Nineteen rounds of redesign on a two-helix binder for a bacterial response regulator

The target is a response regulator from Bacteria, possibly only one domain of the full protein. Response regulators are the receiving partners in bacterial two-component signalling, typically switched by phosphorylation of an aspartate.

Target sequence: MKKILIVDDSVSIANAMRRALESLRYEVETLHESATFFDGRVTAFDPDLLILDINMPRFDGFYVLEMAKKINTCPRAKFLMCSTKIFEQDLNRARSLGADDFLIKPFNAAELTAKISALIGPP

The site combines helix and loop surfaces. The helices supply T43, A44, Y63, M67, K70 and I71; the loops supply A35, F38, D39, G40, D46, R58, F59, N72, T73 and P75. It is a mixed surface, with greasy and aromatic patches beside polar groups and charges of both signs.

The binder is a 68-residue minibinder that meets the target with two helices.

Starting binder sequence: MTRAERIAERRERRLARELIRIAREFSRKKSSGEATPADEERFLRAVQRLNDIIYLKRRLREARRRAA

The predicted pose of the binder on its target:
Amino acid sequence: MKKILIVDDSVSIANAMRRALESLRYEVETLHESATFFDGRVTAFDPDLLILDINMPRFDGFYVLEMAKKINTCPRAKFLMCSTKIFEQDLNRARSLGADDFLIKPFNAAELTAKISALIGPP
Amino acid sequence: MTRAERIAERRERRLARELIRIAREFSRKKSSGEATPADEERFLRAVQRLNDIIYLKRRLREARRRAA
């Protein structure tokens, strides 16, 4: 069973994504505070995919991505970045830091599912 | 659970508590613009130590299951 971690400070958005992905039989966890990303729970969960929101307080998504790669946290995971506003500079930065793909808010369940299937396959 | 697994669990708890304190301080400093490269290095080292023990625990558990 494929494991997905959603890191997004919007509880309502994270829960909507979780419900959609759980209905497709993925194992899903959510994290609403990026400051706790490195406290061991993510490492122990060992996700196949991280859906990582960019705009978060304290540690933004770029910082989480960069540090996770630097210290090899979740080395097998694919990183799907998520944001409401993406400029070309942001896309280039995320790619240089090791992101695998991007998803622009708002999106529907079909768009979310298509991105996930392309990155990690079926559940 | 093996003796090695119990030792790793105790280390994990100790490292996790230390990391919580370091992470809270670093997060606050980063938000206020006061964080230094040394602060970041201390934070990342603490994370790496915790990650290492979590991975070790997984390997020890897997080895026990294969031996059973």

In the starting model, the binder's F26 and K30 on helix 1 lie against the target's F59 and Y63. On helix 2, F43, L44 and V47 cover the greasy patch, while N51, I54, Y55 and R58 work around T43 and its neighbours. Each candidate below is compared with the baseline, meaning the best design so far. Structures and outcomes alike are computed, and no experiment has yet checked any of them.

1. Does F26H sacrifice binding strength? F26 sits on the binder's helix 1, where its ring rests against the target's F59 and Y63. The swap puts a smaller, more polar ring in that place.
Result: Yes, some predicted strength is sacrificed, and the baseline stays as it was. The model doesn't place H26 reliably, so its contacts are unknown. A likely reason is that histidine is less greasy than phenylalanine, which suits this aromatic pair less well.

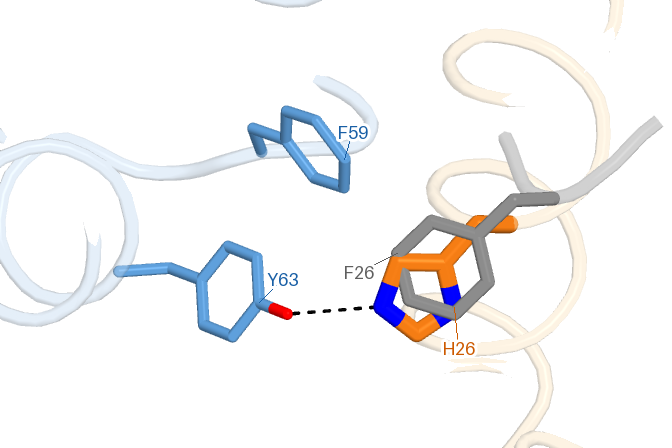
Close-up of F26H beside the target's F59 and Y63, with the old side chain in gray, the new one in orange and the target's residues in blue. Here and below, any dashes link polar atoms that lie close in one sampled model; a bond that most other predictions lack is treated as absent in the text.

2. What's the verdict on Y55R? Y55 is on helix 2 of the binder, lying against the target's T43. The swap trades an aromatic side chain for a long, positively charged one.
Result: Unfavourable, with weaker predicted binding; the baseline is unchanged. The model gives no dependable position for R55, so the contacts can't say why this candidate falls behind.

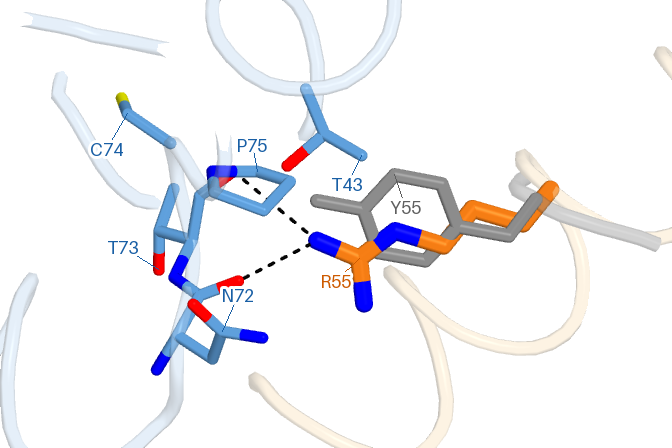
Close-up of Y55R with the target's T43, N72, T73, C74 and P75.

3. Is it correct to say that the E40D + Y55Q variant outperforms the baseline in binding the target? Both residues are on the binder's helix 2. E40 hydrogen-bonds to the target's Y63, and Y55 lies against T43. D40 would keep the acid on a shorter side chain; Q55 would be polar but uncharged.
Result: Incorrect; it is predicted to underperform by a wide margin, and neither swap is kept. Neither new side chain is placed with confidence. The shorter acid may reach Y63 less well, but the two swaps came together and the loss can't be divided between them.

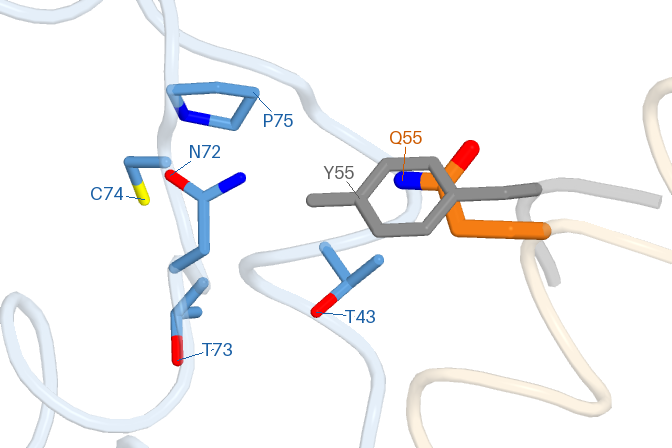
Close-up of Y55Q with the target's T43, N72, T73, C74 and P75.

4. What happens to binding in the F26I + S27Y variant? These neighbours are on helix 1. F26 contacts the target's F59 and Y63, while S27 makes only slight contact with A35 and R58. The pair of swaps removes one aromatic ring and adds another next door.
Result: It likely goes down, and by a lot, so the baseline holds. Neither new residue has a trustworthy position in the model. Isoleucine is greasy but lacks a ring, which may matter beside two aromatic residues; the share owed to Y27 is unknown.

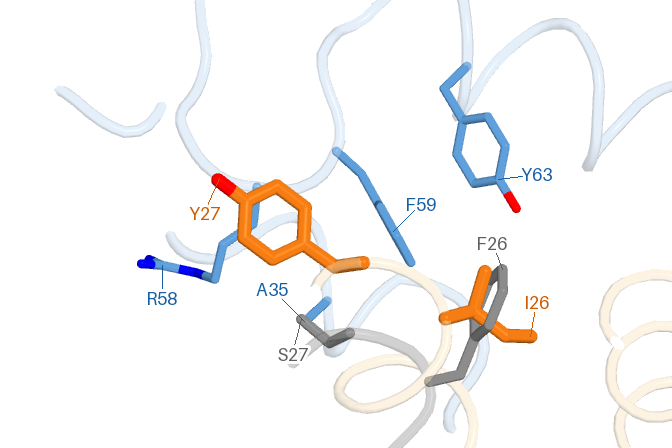
Close-up of F26I and S27Y with the target's A35, R58, F59 and Y63.

5. Does S27G improve binding to the target? S27 again, on the binder's helix 1, with its light touch on the target's A35 and R58. This swap strips the side chain away entirely.
Result: No, the prediction is that it makes binding worse, and serine stays in the baseline. The model is unsure of the local arrangement. Glycine has no side chain to offer the target and tends to loosen helices, so either effect could contribute.

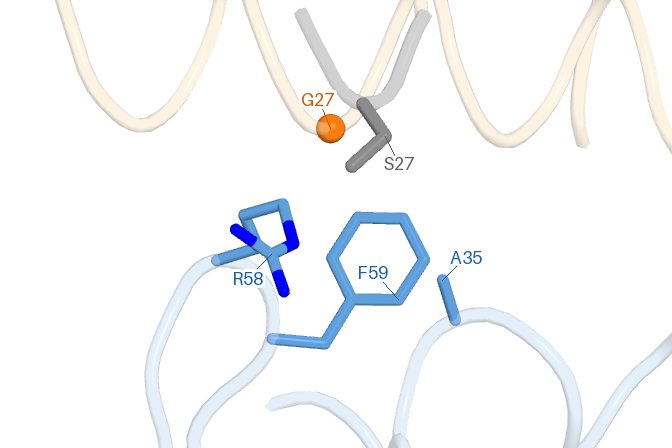
Close-up of S27G with the target's A35, R58 and F59.

6. Good or bad for binding: K30H? K30 is on helix 1, where its long, charged side chain lies along the target's F59 and Y63. Histidine is shorter and carries a ring.
Result: Good, according to the prediction, and K30H joins the baseline. H30 touches the same two target residues, F59 and Y63, so the list of contacts doesn't account for the gain. A plausible reason is that an aromatic ring suits these aromatic neighbours better than a flexible lysine chain does.

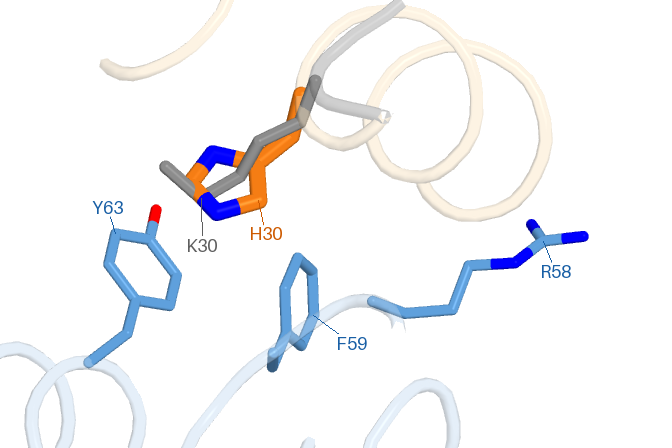
Close-up of K30H with the target's R58, F59 and Y63.

7. Does D39E + Y55R sacrifice binding strength? Both positions are on helix 2. D39 has no lasting contact with the target. Y55 lies against the target's T43 and, in the present baseline, also hydrogen-bonds to the backbone of C74.
Result: No, strength is predicted to improve, and both swaps enter the baseline. R55 now hydrogen-bonds to the backbone of the target's N72 and T73, while E39 still touches nothing there. On helix 1, S27 now meets R58 and F59, and S31 meets R58. Arginine's ability to form several hydrogen bonds probably helps. Yet Y55R alone lost in the original background, so the gain may depend on D39E, on H30 or on both.

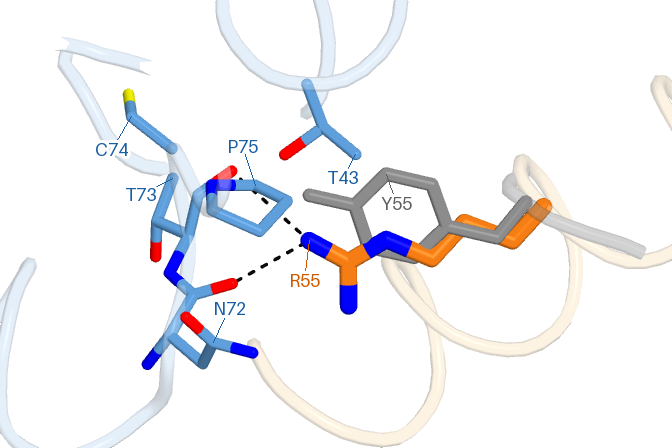
Close-up of Y55R with the target's T43, N72, T73, C74 and P75.

8. What's the verdict on A46S? A46 is on helix 2 but has no steady contact with the target. The swap adds a small polar group.
Result: Neutral. Predicted binding is about the same, and the baseline keeps its alanine. S46 doesn't reach the target either, which fits the flat outcome. The binder's L19 does lose its contact with the target's D39, with no clear cost.

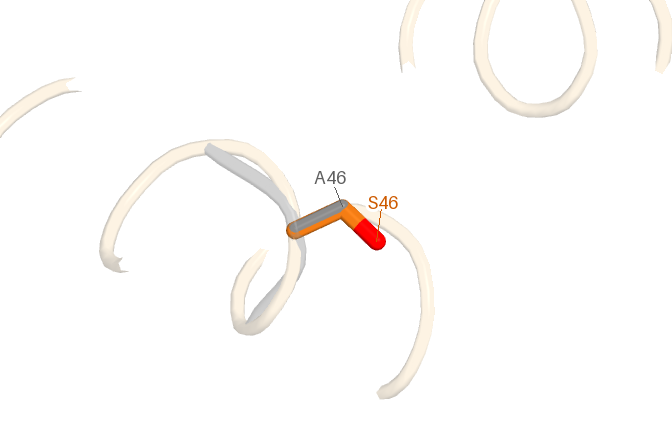
Close-up of A46S, where no target residue is close enough to be drawn.

9. Is it correct to say that the Q48P variant outperforms the baseline in binding the target? Q48 is on helix 2, resting against the target's I71. Proline is compact, and its ring ties back into the binder's own backbone.
Result: Incorrect; it is predicted to underperform badly, and the swap is dropped. P48 still touches I71. Elsewhere, R24 gains a salt bridge with the target's D39 and S27 reaches A35, but L19 loses D39, S27 loses R58 and F43 loses F59. Proline commonly disrupts helices, so a disturbed helix 2 is the likeliest explanation.

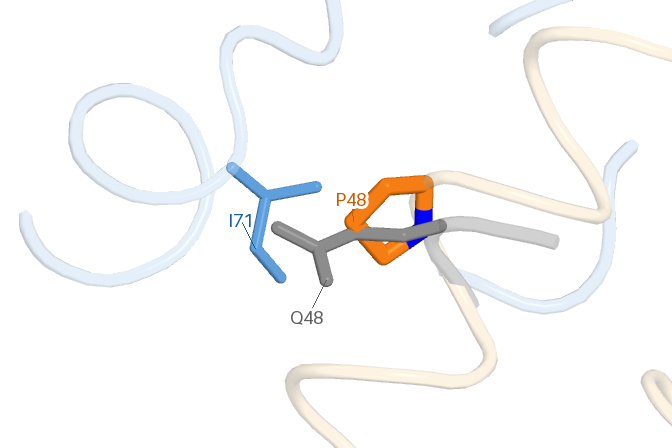
Close-up of Q48P with the target's I71.

10. What happens to binding in the Q48Y variant? The position is the same, with glutamine against the target's I71, but the newcomer is now a large aromatic residue.
Result: It likely goes down, so Q48 remains in the baseline. Y48 keeps the contact with I71, and helix 1 gains some: I20 meets D39, while R24 pairs with E33 and its backbone hydrogen-bonds to R58. In exchange, L44 loses M67, R55 loses its bond to the backbone of T73, and R58 of the binder loses its bond to the backbone of A44. The added bulk may be pushing established contacts aside.

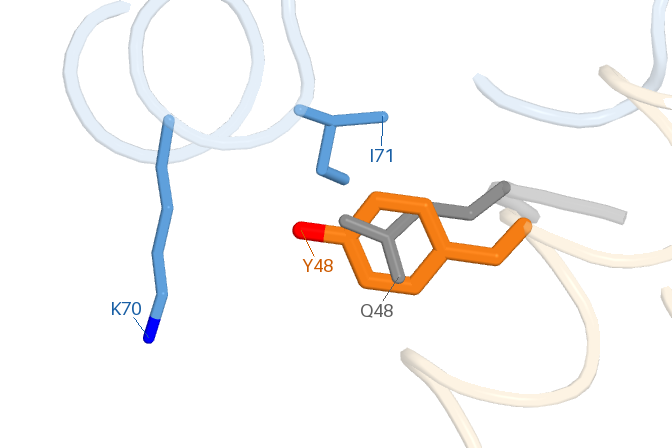
Close-up of Q48Y with the target's K70 and I71.

11. Does R58L improve binding to the target? The binder's R58, on helix 2, hydrogen-bonds to the backbone of the target's T43 and A44 and forms a salt bridge with D46. Leucine can do neither with its side chain.
Result: No, it's predicted to be roughly neutral, and the baseline keeps arginine. L58 only grazes A44, and L50 loses its contact with G40. It's surprising that so many polar contacts can go at so little cost. Perhaps they are worth little overall, though the contacts alone don't settle it.

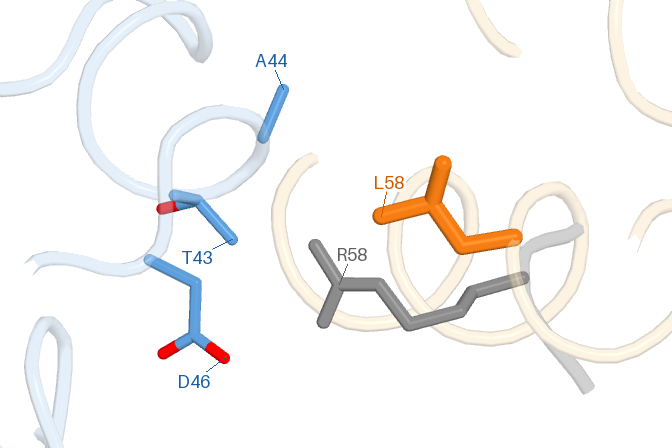
Close-up of R58L with the target's T43, A44 and D46.

12. Good or bad for binding: L44F? L44, on helix 2, sits among the target's M67, K70 and I71. Phenylalanine is also greasy, but larger and flat.
Result: Bad, by a large predicted margin, and leucine stays. F44 touches the same three target residues, so a lost contact isn't the explanation. The extra size may simply fit this patch poorly.

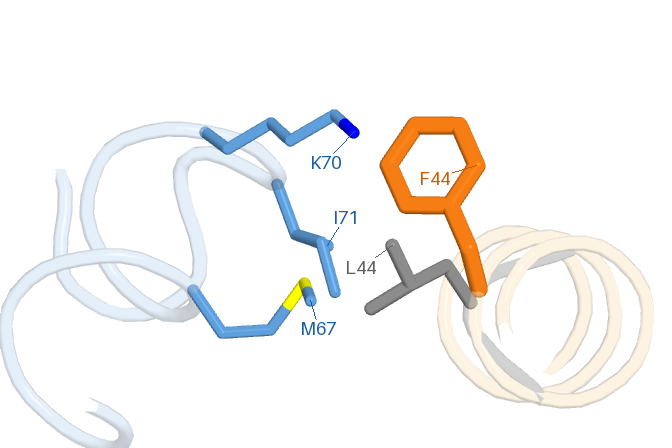
Close-up of L44F with the target's M67, K70 and I71.

13. Does E40Y sacrifice binding strength? The binder's E40, on helix 2, both hydrogen-bonds to the target's Y63 and lies against it. The swap replaces a negative charge with a bulky aromatic ring.
Result: Yes, a great deal of predicted strength is sacrificed, and E40 is retained. Y40 has no reliable position in the model. Losing the acid that partners Y63 is a likely cause, though the added bulk could also hurt.

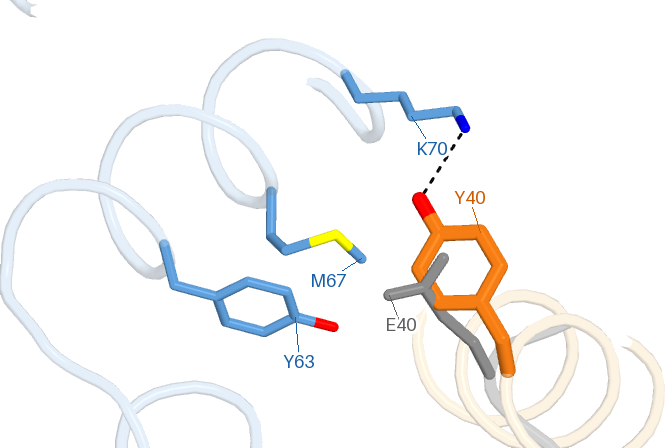
Close-up of E40Y with the target's Y63, M67 and K70.

14. What's the verdict on N51D + I54N? Both residues are on helix 2. N51 contacts the target's T43 and hydrogen-bonds to it, while I54 nestles against G40, T43 and A44. One swap introduces a negative charge; the other turns a greasy side chain polar.
Result: Unfavourable, with far weaker predicted binding, and the baseline is untouched. The model can't place either new side chain with confidence. Giving up the greasy contact of I54 could plausibly be costly, but nothing here separates its effect from that of N51D.

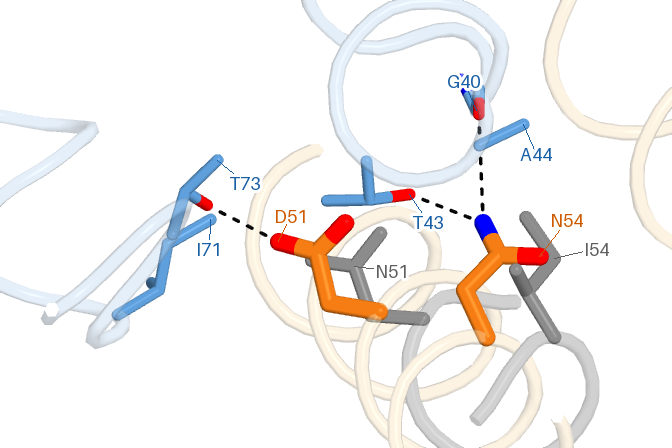
Close-up of N51D and I54N with the target's G40, T43, A44, I71 and T73.

15. Is it correct to say that the S31R variant outperforms the baseline in binding the target? S31 is near the end of the binder's helix 1, in contact with the target's R58. The swap replaces a small neutral residue with a long, positively charged one.
Result: Incorrect; the prediction has it far behind, and S31 stays. R31 still touches the target's R58, but now two positive charges face each other, and their repulsion probably explains much of the loss.

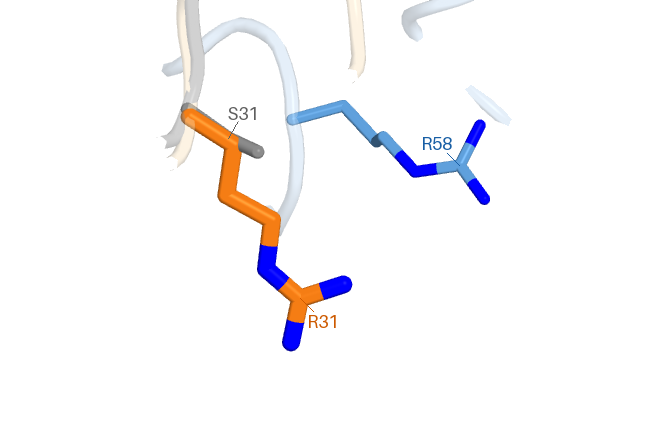
Close-up of S31R with the target's R58.

16. What happens to binding in the E40F variant? E40 comes up again, with its hydrogen bond to the target's Y63 and its contact with that ring. Phenylalanine is greasy and has no group that can replace the bond.
Result: It likely goes down sharply, so glutamate remains in the baseline. F40's position isn't dependable in the model. The loss fits the idea that Y63 needs a polar, acidic partner here more than another ring.

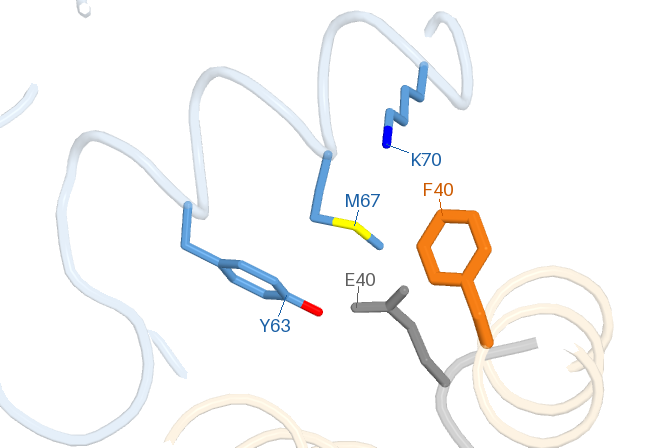
Close-up of E40F with the target's Y63, M67 and K70.

17. Does F26W + R28F improve binding to the target? Both are on helix 1. F26 lies against the target's F59 and Y63, while R28 makes only a glancing contact with R58. Each swap brings in a large aromatic side chain.
Result: No, it is predicted to make binding worse, and neither swap is kept. W26 stays against F59 and now hydrogen-bonds to Y63, and F28 rests against R58, but L19 loses D39. Tryptophan may be too large for the space phenylalanine fills, though the pairing leaves the blame unassigned.

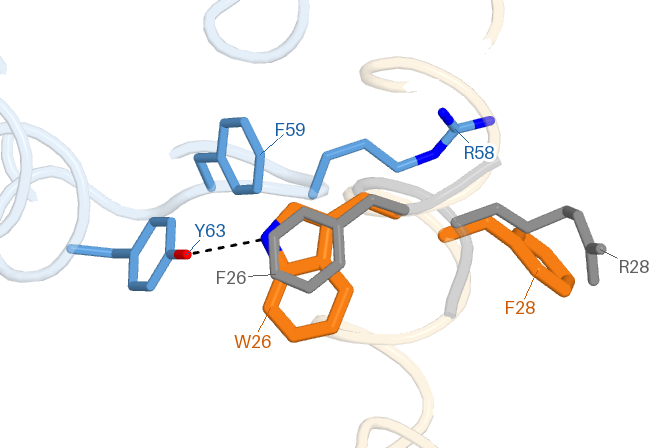
Close-up of F26W and R28F with the target's R58, F59 and Y63.

18. Good or bad for binding: L44N + R58K? Both are on helix 2. L44 covers the target's M67, K70 and I71; the binder's R58 bonds to the backbone of T43 and A44 and pairs with D46. Asparagine is polar, and lysine keeps the positive charge.
Result: Bad, with a large predicted loss, and the baseline stands. Neither new residue is positioned reliably. A polar side chain in a greasy patch is the likelier problem, since losing R58 to leucine cost little, but the two swaps weren't tested apart.

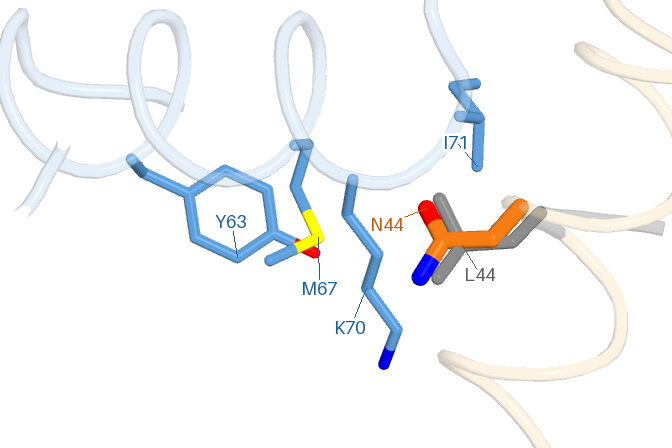
Close-up of L44N, laid onto the earlier design's pose, with the target's Y63, M67, K70 and I71.

19. Does S27V sacrifice binding strength? S27, on helix 1, now touches the target's R58 and F59. Valine is somewhat larger and greasy where serine is polar.
Result: No, strength is predicted to improve, and S27V becomes part of the baseline. V27 holds R58 and F59 and adds A35, while H30 gains a hydrogen bond to the backbone of R58. S31 loses R58 and L50 loses G40. The likely benefit is a modest greasy side chain covering more of this surface.

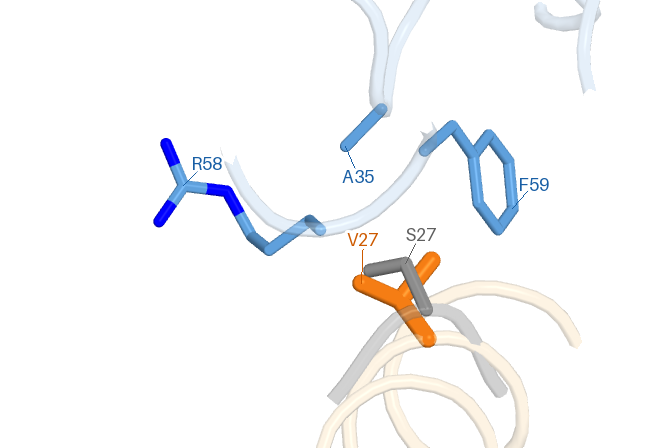
Close-up of S27V with the target's A35, R58 and F59.

The best design overall is this last baseline, which carries S27V, K30H, D39E and Y55R. It is predicted to bind far better than the starting binder, and its interface is modelled with confidence.

Final binder sequence: MTRAERIAERRERRLARELIRIAREFVRKHSSGEATPAEEERFLRAVQRLNDIIRLKRRLREARRRAA

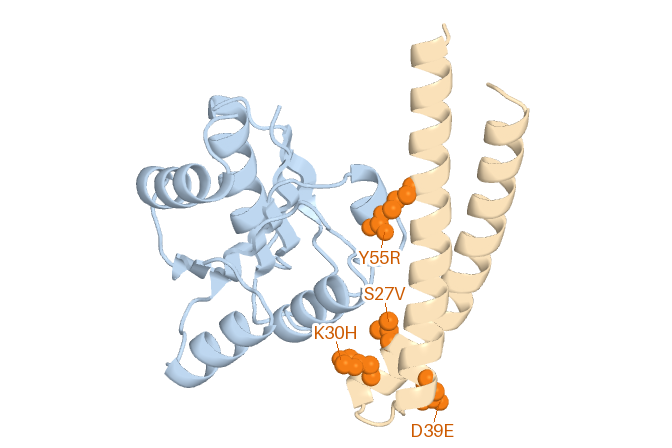
The whole final complex, with the target in pale blue, the binder in pale orange and the side chains that differ from the start as orange spheres.

What does this target want from a binder? On helix 1, the predictions favor rings against the target's F59 and Y63: phenylalanine at 26 and histidine at 30. Histidine, isoleucine and tryptophan all did worse at 26, the last two alongside another swap. Position 27 favors a small greasy residue. Valine gained there, glycine lost, and tyrosine failed only in company with F26I. Position 31 favors something small and uncharged, because an added arginine meets the target's own R58.

On helix 2, position 40 favors glutamate facing Y63. Tyrosine and phenylalanine both lost heavily, and aspartate did so in a paired swap. Position 44 favors leucine against M67, K70 and I71; phenylalanine lost despite keeping the contacts, and asparagine lost in a pair. Position 48 favors glutamine over proline or tyrosine. N51 and I54 are best left alone near T43, although they were only tested together.

Two positions call for more caution. Arginine at 55 can bond to the backbone of N72 and T73, but it gained only alongside D39E and after K30H. Arginine at 58 makes convincing polar contacts, yet leucine was predicted to do about as well.

The broad pattern is to match greasy with greasy, give Y63 its acid, and keep extra positive charge away from the target's R58. Avoid proline within helix 2, and avoid extra bulk where the fit already works. A preserved contact is no guarantee: several losing candidates still touched the same target residues.